# Mutating a minibinder against a Methylocystaceae flavin reductase domain

The target, a flavin reductase domain-containing protein from Methylocystaceae: MSEAGEDPIDPRAFRRAAGCFATGVSIVAAKDELGRRVGVTANSFVSVSLDPPLISVALARSLSSMPAFERASHFGISVLGEEQADCAMRFASRGADKWAGTPSAAGVCGAPLIRDAIATFECARYAMHDGGDHHILIGRVLKLTSAPSRRPLLFHAGAFATLSAPSQAPAALVGA

The starting binder, a helical miniprotein of 77 residues: MSFEKYYEMYDSEISEQMFDNFLDNLEEFKKERKKASGKDRKEIDRQRKEHIKEQKRLFKYALEDPENAELFEKIIQ

Predicted complex (target, then binder):
């Protein structure tokens, strides 16, 4: 509990509770007004609608890249695989040289995408809503890819995680 | 103590949560060490050392900035 404020919810307690909700990990990326790539690691990706096909992500207003996201007509979301934790940490570090050494490609609309991501969404900006200290960015999906047999990078309780082994078939099929 | 300055090296709620977890663990090692003796203290010290090593590995890109590295070393003192 902060001693200085009227807020009854301590930010660390909030983040700890939010961390109980296991998520995937994604890179949200766009181009700024000079065509330079910007990107950030986020675990707030959610699908929103099938018709029209919409997704959302919450991005902190304090991001140095926020002006680029506020202006961009298009952005990309790259869902990371279990072997891409280094990429996740690179894009989660302020001041890091995020793009040098990160294999990436431009999508059909120019949105930056992470190479070898297990899923990608190329989006036109649909809406941006107030989310307090975040913007809730809604994208209309123009093109997507997926590799559903690949294992995702997970985030839970302040740490990366991976899926356990797949469930075994019923006992009649198990050789043990 | 306020750690708000140290959160400025992170650019994501993910890295902020990882830092929260790191601070919680350091405090727990301190509490456990205070209650322990002899061989148990040595094991706690080993676990703390490994935890710090893992944190440095996870945040290696942020720690490339010398100012961030200096701040991190103050935390683990």
């Amino acid at each position: 509990m902060s001693e200085a404020g009227e807020d009854p919810i301590d930010p660390r307690a909030f983040r700890r509770a939010a961390g109980c909700f296991a998520t995937g990990v994604s890179i949200v990326a766009a181009k700024d007004e000079l065509g330079r790539r910007v990107g950030v690691t986020a675990n707030s990706f959610v699908s929103v609608s099938l018709d029209p096909p919409l997704i959302s992500v919450a991005l902190a207003r304090s991001l140095s890249s926020m002006p680029a996201f506020e202006r961009a007509s298009h952005f990309g979301i790259s869902v990371l695989g279990e072997e891409q934790a280094d990429c996740a940490m690179r894009f989660a570090s302020r001041g890091a040289d995020k793009w040098a050494g990160t294999p990436s490609a431009a999508g059909v609309c120019g949105a930056p995408l992470i190479r070898d991501a297990i899923a990608t969404f190329e989006c036109a900006r649909y809406a941006m809503h107030d989310g307090g200290d975040h913007h809730i960015l809604i994208g209309r999906v123009l093109k997507l890819t997926s590799a559903p047999s690949r294992r995702p990078l997970l985030f839970h309780a302040g740490a990366f995680a991976t899926l356990s082994a797949p469930s075994q078939a019923p006992a009649a099929l198990v050789g043990a | 103590m306020s750690f708000e300055k140290y959160y400025e090296m992170y650019d994501s709620e993910i890295s902020e949560q990882m830092f929260d977890n790191f601070l919680d663990n350091l405090e727990e090692f301190k509490k456990e060490r205070k209650k322990a003796s002899g061989k148990d203290r040595k094991e706690i010290d080993r676990q703390r050392k490994e935890h710090i090593k893992e944190q440095k590995r996870l945040f290696k890109y942020a720690l490339e900035d010398p100012e961030n590295a200096e701040l991190f070393e103050k935390i683990i003192q």

The binder's first loop runs along the target's Ala92, Ser93 and Arg94, with Lys98 nearby. Its second helix lies against a hydrophobic patch formed by the target's Val25, Met89, Phe155 and Phe160, then reaches the basic cluster of Arg12, Arg15 and Arg16. Its third helix meets the target's Asp86, Met89 and Arg90.

All structures and outcomes here are computed, and no affinity has been measured. Each trial mutates the best binder so far, the incumbent, and is compared with it.

## Trial 1: S12V and D20W

S12V with D20W yields a binder predicted to grip the target less firmly than the incumbent. Valine lacks the hydroxyl that binder Ser12 offers to the backbone of target Thr41. Tryptophan lies against target Arg12 and Arg15 but cannot replace the aspartate's salt bridges, and binder Tyr7 also loses Arg15. Either polar loss could be responsible.

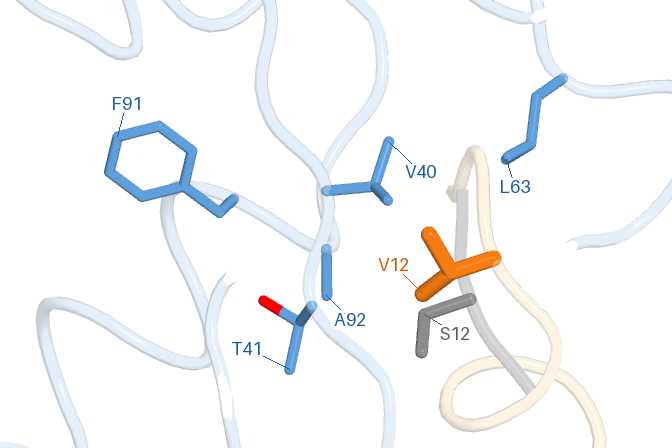
S12V near target Thr41 and Ala92, with the old side chain gray, the new one orange and target residues blue. The close-ups each come from a single predicted structure, whose polar contacts are dashed; only those that persist from model to model count as bonds in the text.

## Trial 2: D11E, D20S and L58F

The D11E, D20S and L58F variant is predicted to be a worse binder. Binder Glu11 keeps the salt bridges to target Arg94 and Lys98 and adds hydrogen bonds to Ser64. Binder Phe58 settles against target Met89 and Phe160, though its neighbor Phe59 loses Met89. Serine at 20 hardly reaches target Arg12 and Arg15, making the missing charge a plausible cost.

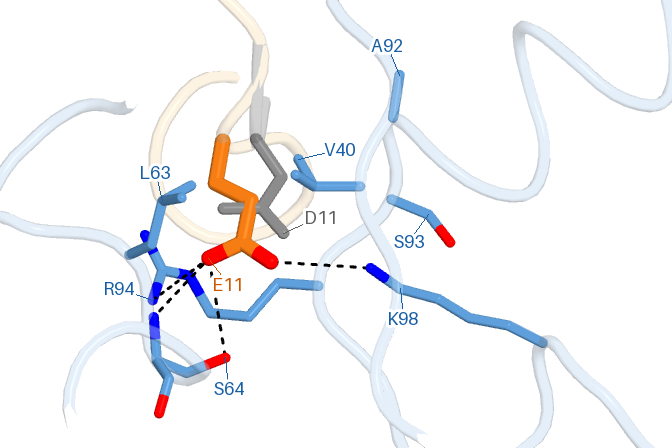
D11E beside target Ser64, Arg94 and Lys98.

## Trial 3: D20E, K60N and Y61F

Together, D20E, K60N and Y61F confer essentially no change in predicted binding, so the incumbent stays. Binder Glu20 still pairs with target Arg15. The third helix gives up its salt bridge to target Asp86 and its hydrogen bonds to Asp86 and Arg90, while the new phenylalanine rests on Ser93 and Gly95. Those polar links appear dispensable in this combination.

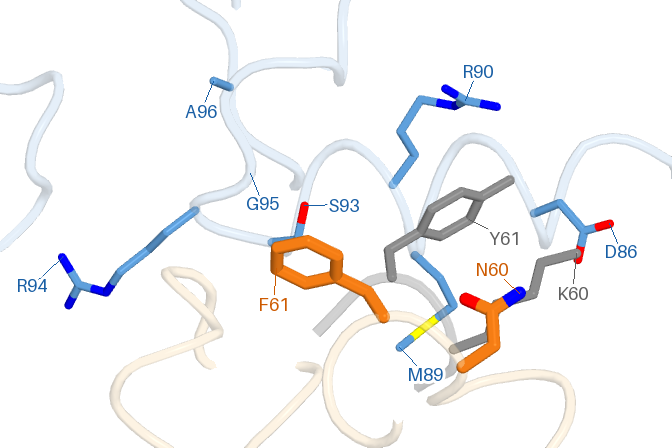
Y61F and K60N near target Asp86, Arg90 and Ser93.

## Trial 4: D11E, Q17I and M18Y

For D11E, Q17I and M18Y, the computed verdict is unfavorable. Binder Glu11 preserves its salt bridges, Ile17 adds contact with target Gly158, and Tyr18 keeps the methionine's hydrophobic partners while hydrogen bonding to the backbone of target Phe160. These contacts do not explain the decline.

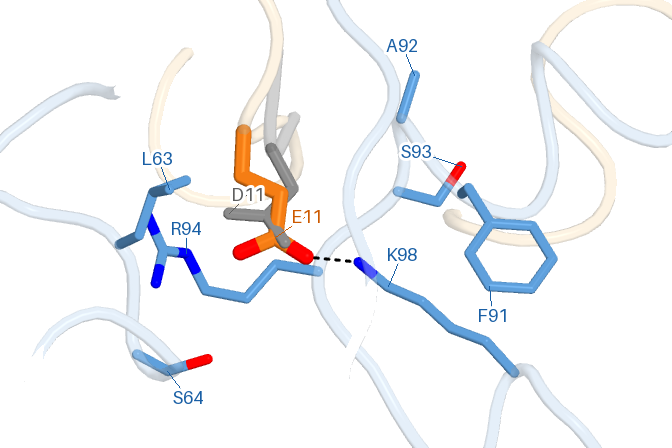
D11E among target Leu63, Ala92, Arg94 and Lys98.

## Trial 5: D11G and Q17I

With D11G and Q17I, modelled binding deteriorates. Glycine gives up the salt bridges to target Arg94 and Lys98, and the backbone hydrogen bonds from binder positions 11 and 9 to target Ala92 and Arg94 go too. The loop has probably lost an anchor. Binder Ile17 keeps the glutamine's partners, although it may share the blame.

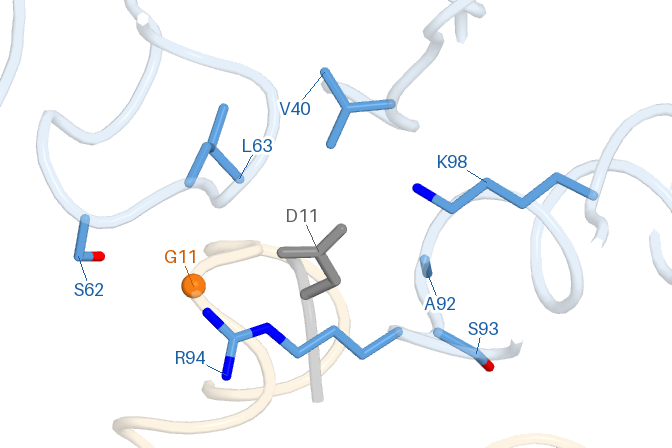
D11G near target Ala92, Arg94 and Lys98.

## Trial 6: S15N and L23F

S15N with L23F is expected to loosen the binder's grip. Binder Ser15 hydrogen bonds to the backbone of target Ala92, whereas asparagine only grazes that residue, and binder Met18 loses target Phe160. Phenylalanine at 23 rests on target Arg12 as leucine did. The larger amide at 15 may fit poorly, but it is not tested alone.

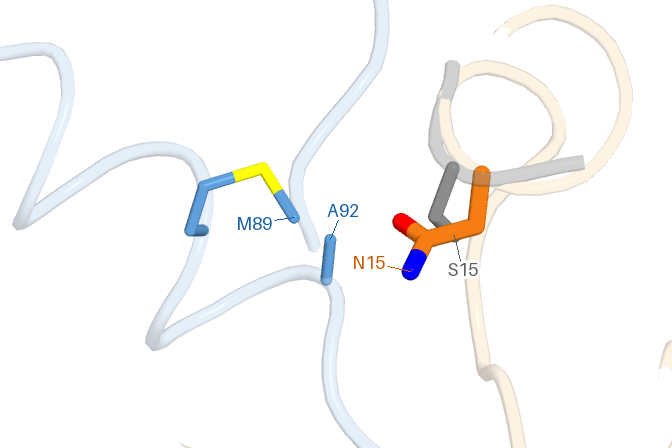
S15N beside target Met89 and Ala92.

## Trial 7: Y7H, L23T and A62L

The Y7H, L23T and A62L variant is predicted to bind about as well as the incumbent, which stays. Histidine loses the tyrosine's hydrogen bond and packing with target Arg15. Meanwhile, binder Thr23 hydrogen bonds to target Arg12, and binder Leu62 reaches target Ser93. The changes may cancel, or each may matter little.

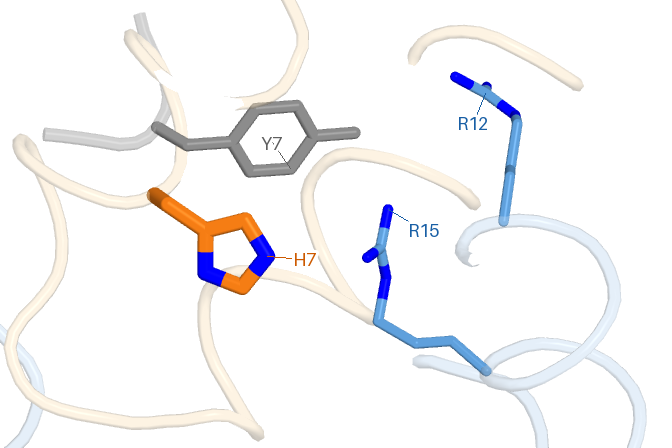
Y7H near target Arg12 and Arg15.

## Trial 8: M9L and D11E

M9L with D11E leaves computed binding about level, and neither is kept. Binder position 9 holds target Arg94 through its backbone, which leucine does equally well. Binder Glu11 retains the bond to target Ala92 and both salt bridges. Glutamate is thus tolerable here, suggesting that its companion mutations caused the declines in trials 2 and 4.

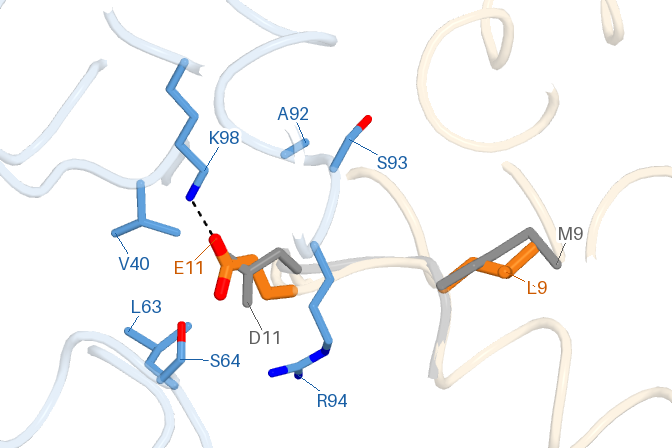
D11E and M9L alongside target Ala92, Arg94 and Lys98.

## Trial 9: Y10F and I14L

For Y10F and I14L, the predicted verdict is favorable, and this variant becomes the incumbent. Either ring at binder position 10 makes only glancing contact. Leucine keeps the isoleucine's place against target Val25, Phe155 and Phe160. Elsewhere, binder Asp11 gains packing with target Leu63 and Ala92, and binder Asn21 bonds to the backbone of target Ala157. The interface may seat better, though neither mutation can take sole credit.

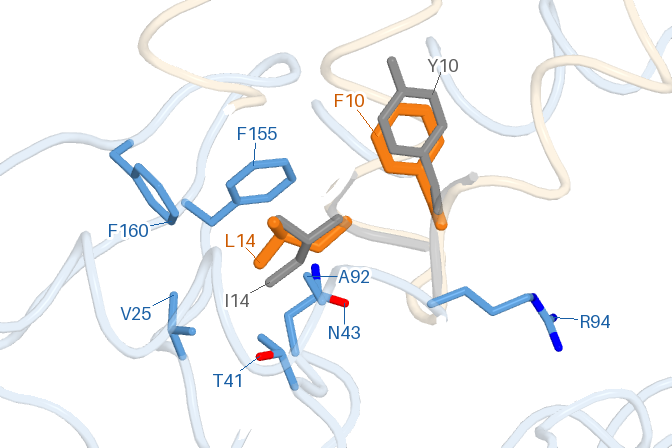
I14L and Y10F with target Val25, Arg94, Phe155 and Phe160.

## Trial 10: E16I, N21Q and D24E

With E16I, N21Q and D24E, modelled binding improves, and all three are carried forward. Isoleucine packs against target Arg15, which the glutamate scarcely reached. Binder Glu13 now pairs with that arginine, and binder Tyr6 hydrogen bonds to target Arg12. These gains apparently outweigh two losses: binder Gln21 drops the bonds to the backbone of target Ala157 and Gly158, and binder Glu24 pairs with target Arg16 but no longer Arg12.

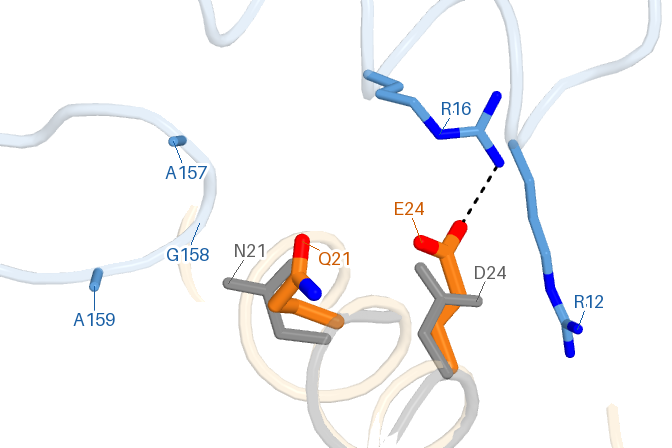
N21Q and D24E near target Arg12, Arg16, Ala157 and Gly158.

## Trial 11: D11N and I16L

D11N with I16L yields a weaker predicted grip. Asparagine keeps the backbone bond to target Ala92 and adds a bond to the backbone of Phe91, but cannot form salt bridges with Arg94 and Lys98. Since binder Leu16 still packs against target Arg15, the lost charge is the likelier cause.

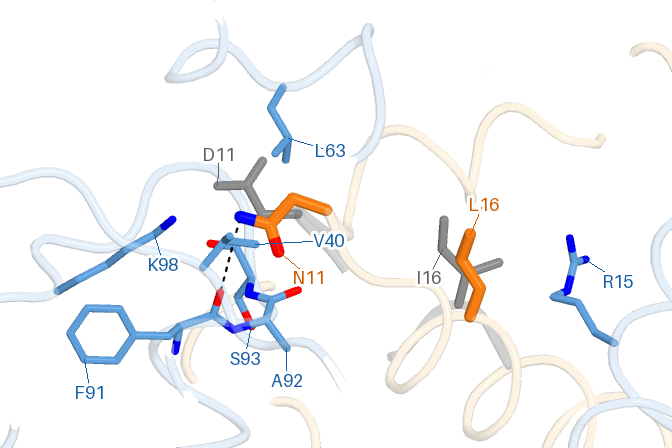
D11N and I16L with target Arg15, Phe91, Ala92 and Lys98.

## Trial 12: Y6Q and Y61N

The Y6Q and Y61N variant is a worse binder in the model. Glutamine loses the hydrogen bond to target Arg12. Binder Tyr61 spans target Asp86, Met89 and Arg90, whereas asparagine touches only Arg90, and the salt bridge from binder Lys60 disappears. Since phenylalanine was tolerated at 61, the ring may matter more than its hydroxyl.

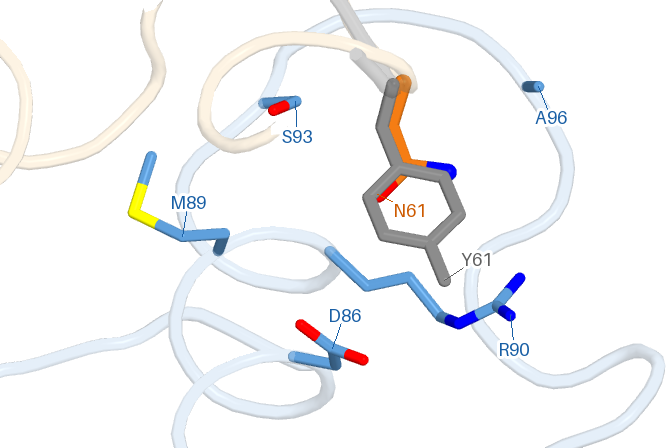
Y61N beside target Asp86, Met89 and Arg90.

## Trial 13: E4Y and Q17M

E4Y and Q17M confer no clear change in predicted binding and are not kept. Binder Tyr4 only brushes target Asp10. Methionine at 17 lies against target Arg15 and Phe155 much as glutamine did, without reaching Gly158, so the amide appears unnecessary.

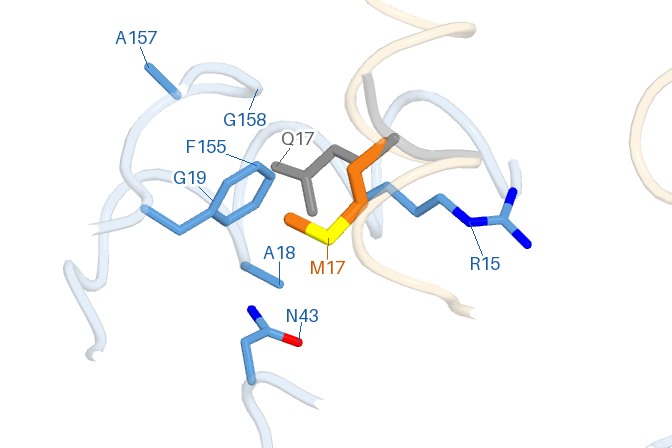
Q17M near target Arg15, Phe155 and Gly158.

## Trial 14: E8R, D11L and L58I

For E8R, D11L and L58I, the computed verdict is strongly unfavorable. Leucine at 11 packs well but leaves target Arg94 and Lys98 without their acidic partner. Binder Arg8 bonds to Arg94 through its backbone, yet adds positive charge nearby. Binder Ile58 withdraws from target Met89 and Phe160, and hydrogen bonds from binder Tyr6, Phe10 and Ser12 vanish. The electrostatic and packing losses probably compound.

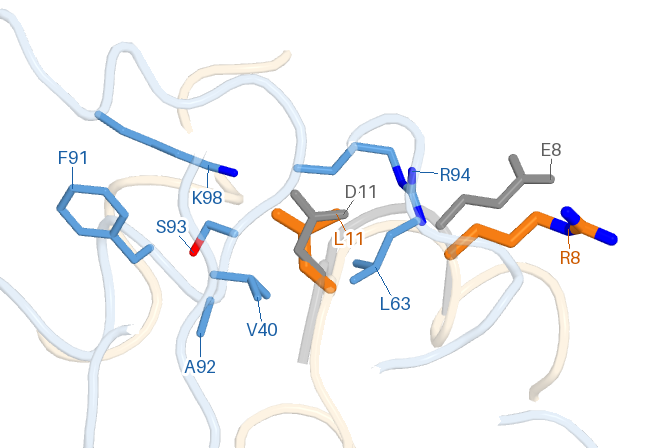
D11L and E8R near target Leu63, Arg94 and Lys98.

## Trial 15: I16D and M18K

With I16D and M18K, predicted binding deteriorates sharply. Lysine touches the same target residues as methionine, Met89, Phe155 and Phe160, but placing a charge among them is probably expensive. Binder Asp16 contacts target Arg15 without forming a salt bridge, while binder Glu13 loses its own. Aspartate also favors helices poorly, so both mutations may contribute.

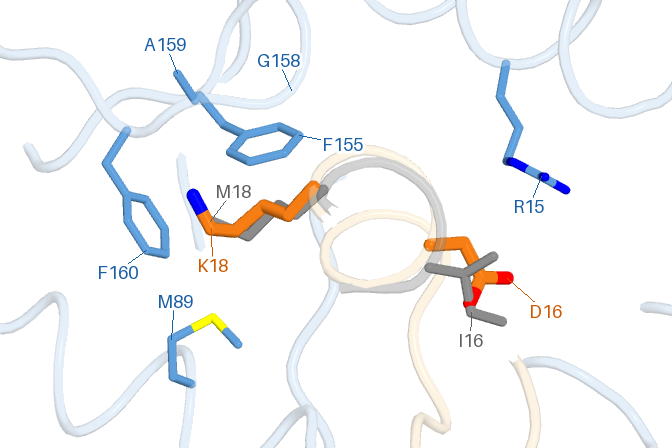
M18K and I16D with target Arg15, Met89, Phe155 and Phe160.

## Trial 16: E8L, E13D and Y61E

E8L, E13D and Y61E yield a binder expected to hold less firmly. Binder position 8 stays peripheral. The shorter Asp13 hydrogen bonds to target His134 but loses the salt bridge to Arg15. Binder Glu61 pairs with target Arg90 while abandoning Asp86 and Met89, again consistent with a preference for a broad ring there.

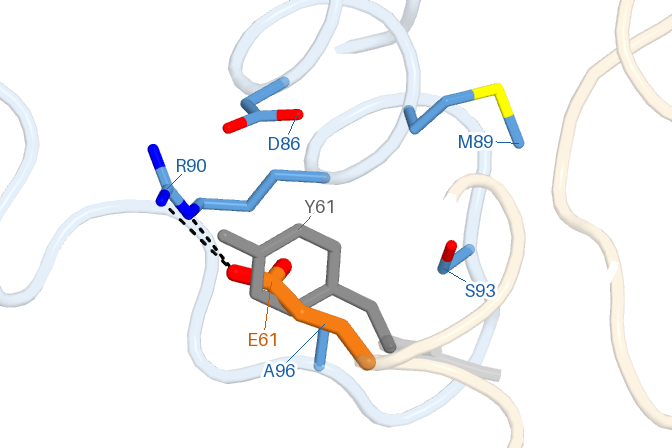
Y61E beside target Asp86, Met89 and Arg90.

## Trial 17: F10W, E24Y and A62Q

The F10W, E24Y and A62Q variant is predicted to be a poorer binder. Binder Trp10 keeps its backbone bond to target Arg94, but neighboring Met9 loses its own. Tyrosine at 24 trades the salt bridge with target Arg16 for packing, and binder Gln62 reaches target Ser93. The new packing seemingly fails to repay the polar losses, which include binder Tyr6's bond to target Arg12.

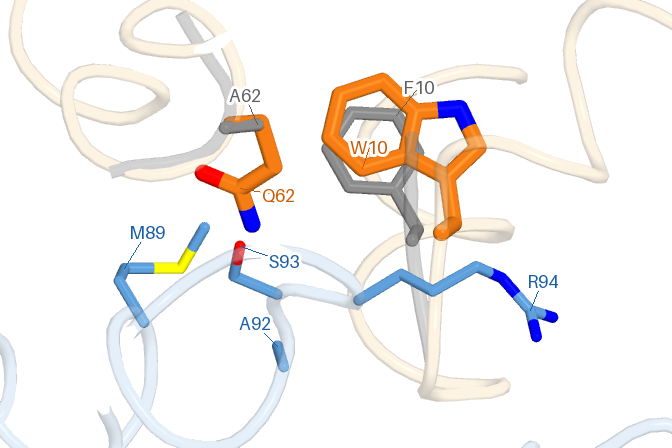
F10W and A62Q near target Ala92, Ser93 and Arg94.

## Trial 18: S15A and Q17M

S15A with Q17M confers improved predicted binding, and both are kept. Alanine surrenders the serine's hydrogen bond to target Ala92, methionine lies against target Arg15 and Phe155, and binder Glu8 gains a backbone bond to target Arg94. The contacts hardly explain the gain. Q17M was neutral alongside E4Y, which points tentatively to S15A. A small, helix-favoring residue may suit that position, which would also fit the decline with asparagine.

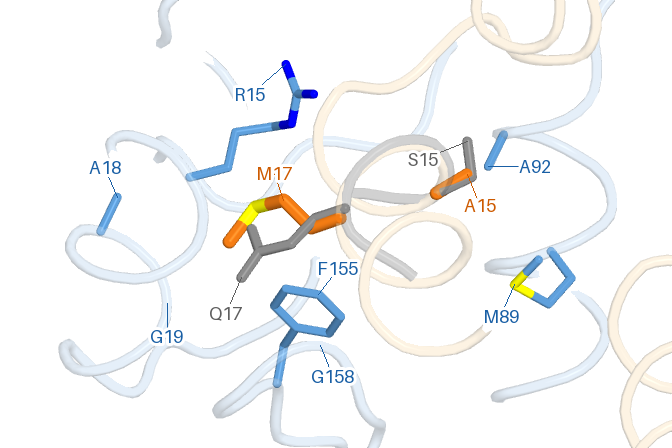
Q17M and S15A with target Arg15, Met89, Ala92 and Phe155.

## The final design

The best design overall comes from trial 18 and carries Y10F, I14L, S15A, E16I, Q17M, N21Q and D24E. It is predicted to bind far better than the starting binder, with a confidently modelled interface.

Its sequence: MSFEKYYEMFDSELAIMMFDQFLENLEEFKKERKKASGKDRKEIDRQRKEHIKEQKRLFKYALEDPENAELFEKIIQ

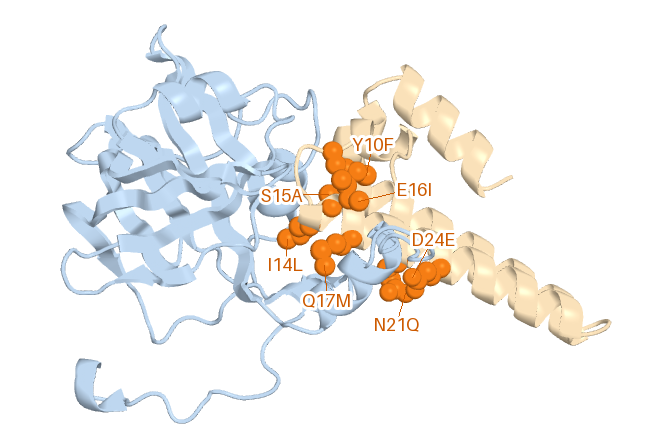
The final complex, with the target pale blue, the binder pale orange and side chains that differ from the start as orange spheres.

## What this target wants from a binder

The predictions favor an acidic side chain at binder position 11, facing target Arg94 and Lys98. Aspartate serves and glutamate can be tolerated, while every variant with a neutral residue there falls behind. The surrounding loop supplies backbone hydrogen bonds to target Ala92 and Arg94, and binder Ser12 bonds to target Thr41.

Against target Val25, Met89, Phe155 and Phe160, the models favor nonpolar side chains: leucine at binder positions 14 and 58, and methionine at 17 and 18, with a small alanine at 15. The target's Arg12, Arg15 and Arg16 are best met by acids at binder positions 20 and 24, isoleucine at 16 and tyrosine at 6. Binder position 61, near target Arg90, appears to prefer an aromatic ring.

The changes to avoid, by these predictions, are removing the acids at 11, 20 or 24, putting a charge in the hydrophobic patch, and replacing the ring at 61 with a smaller polar group. Added contacts alone do not ensure better predicted binding. Because the mutations always come in combination, each single-position preference remains an inference.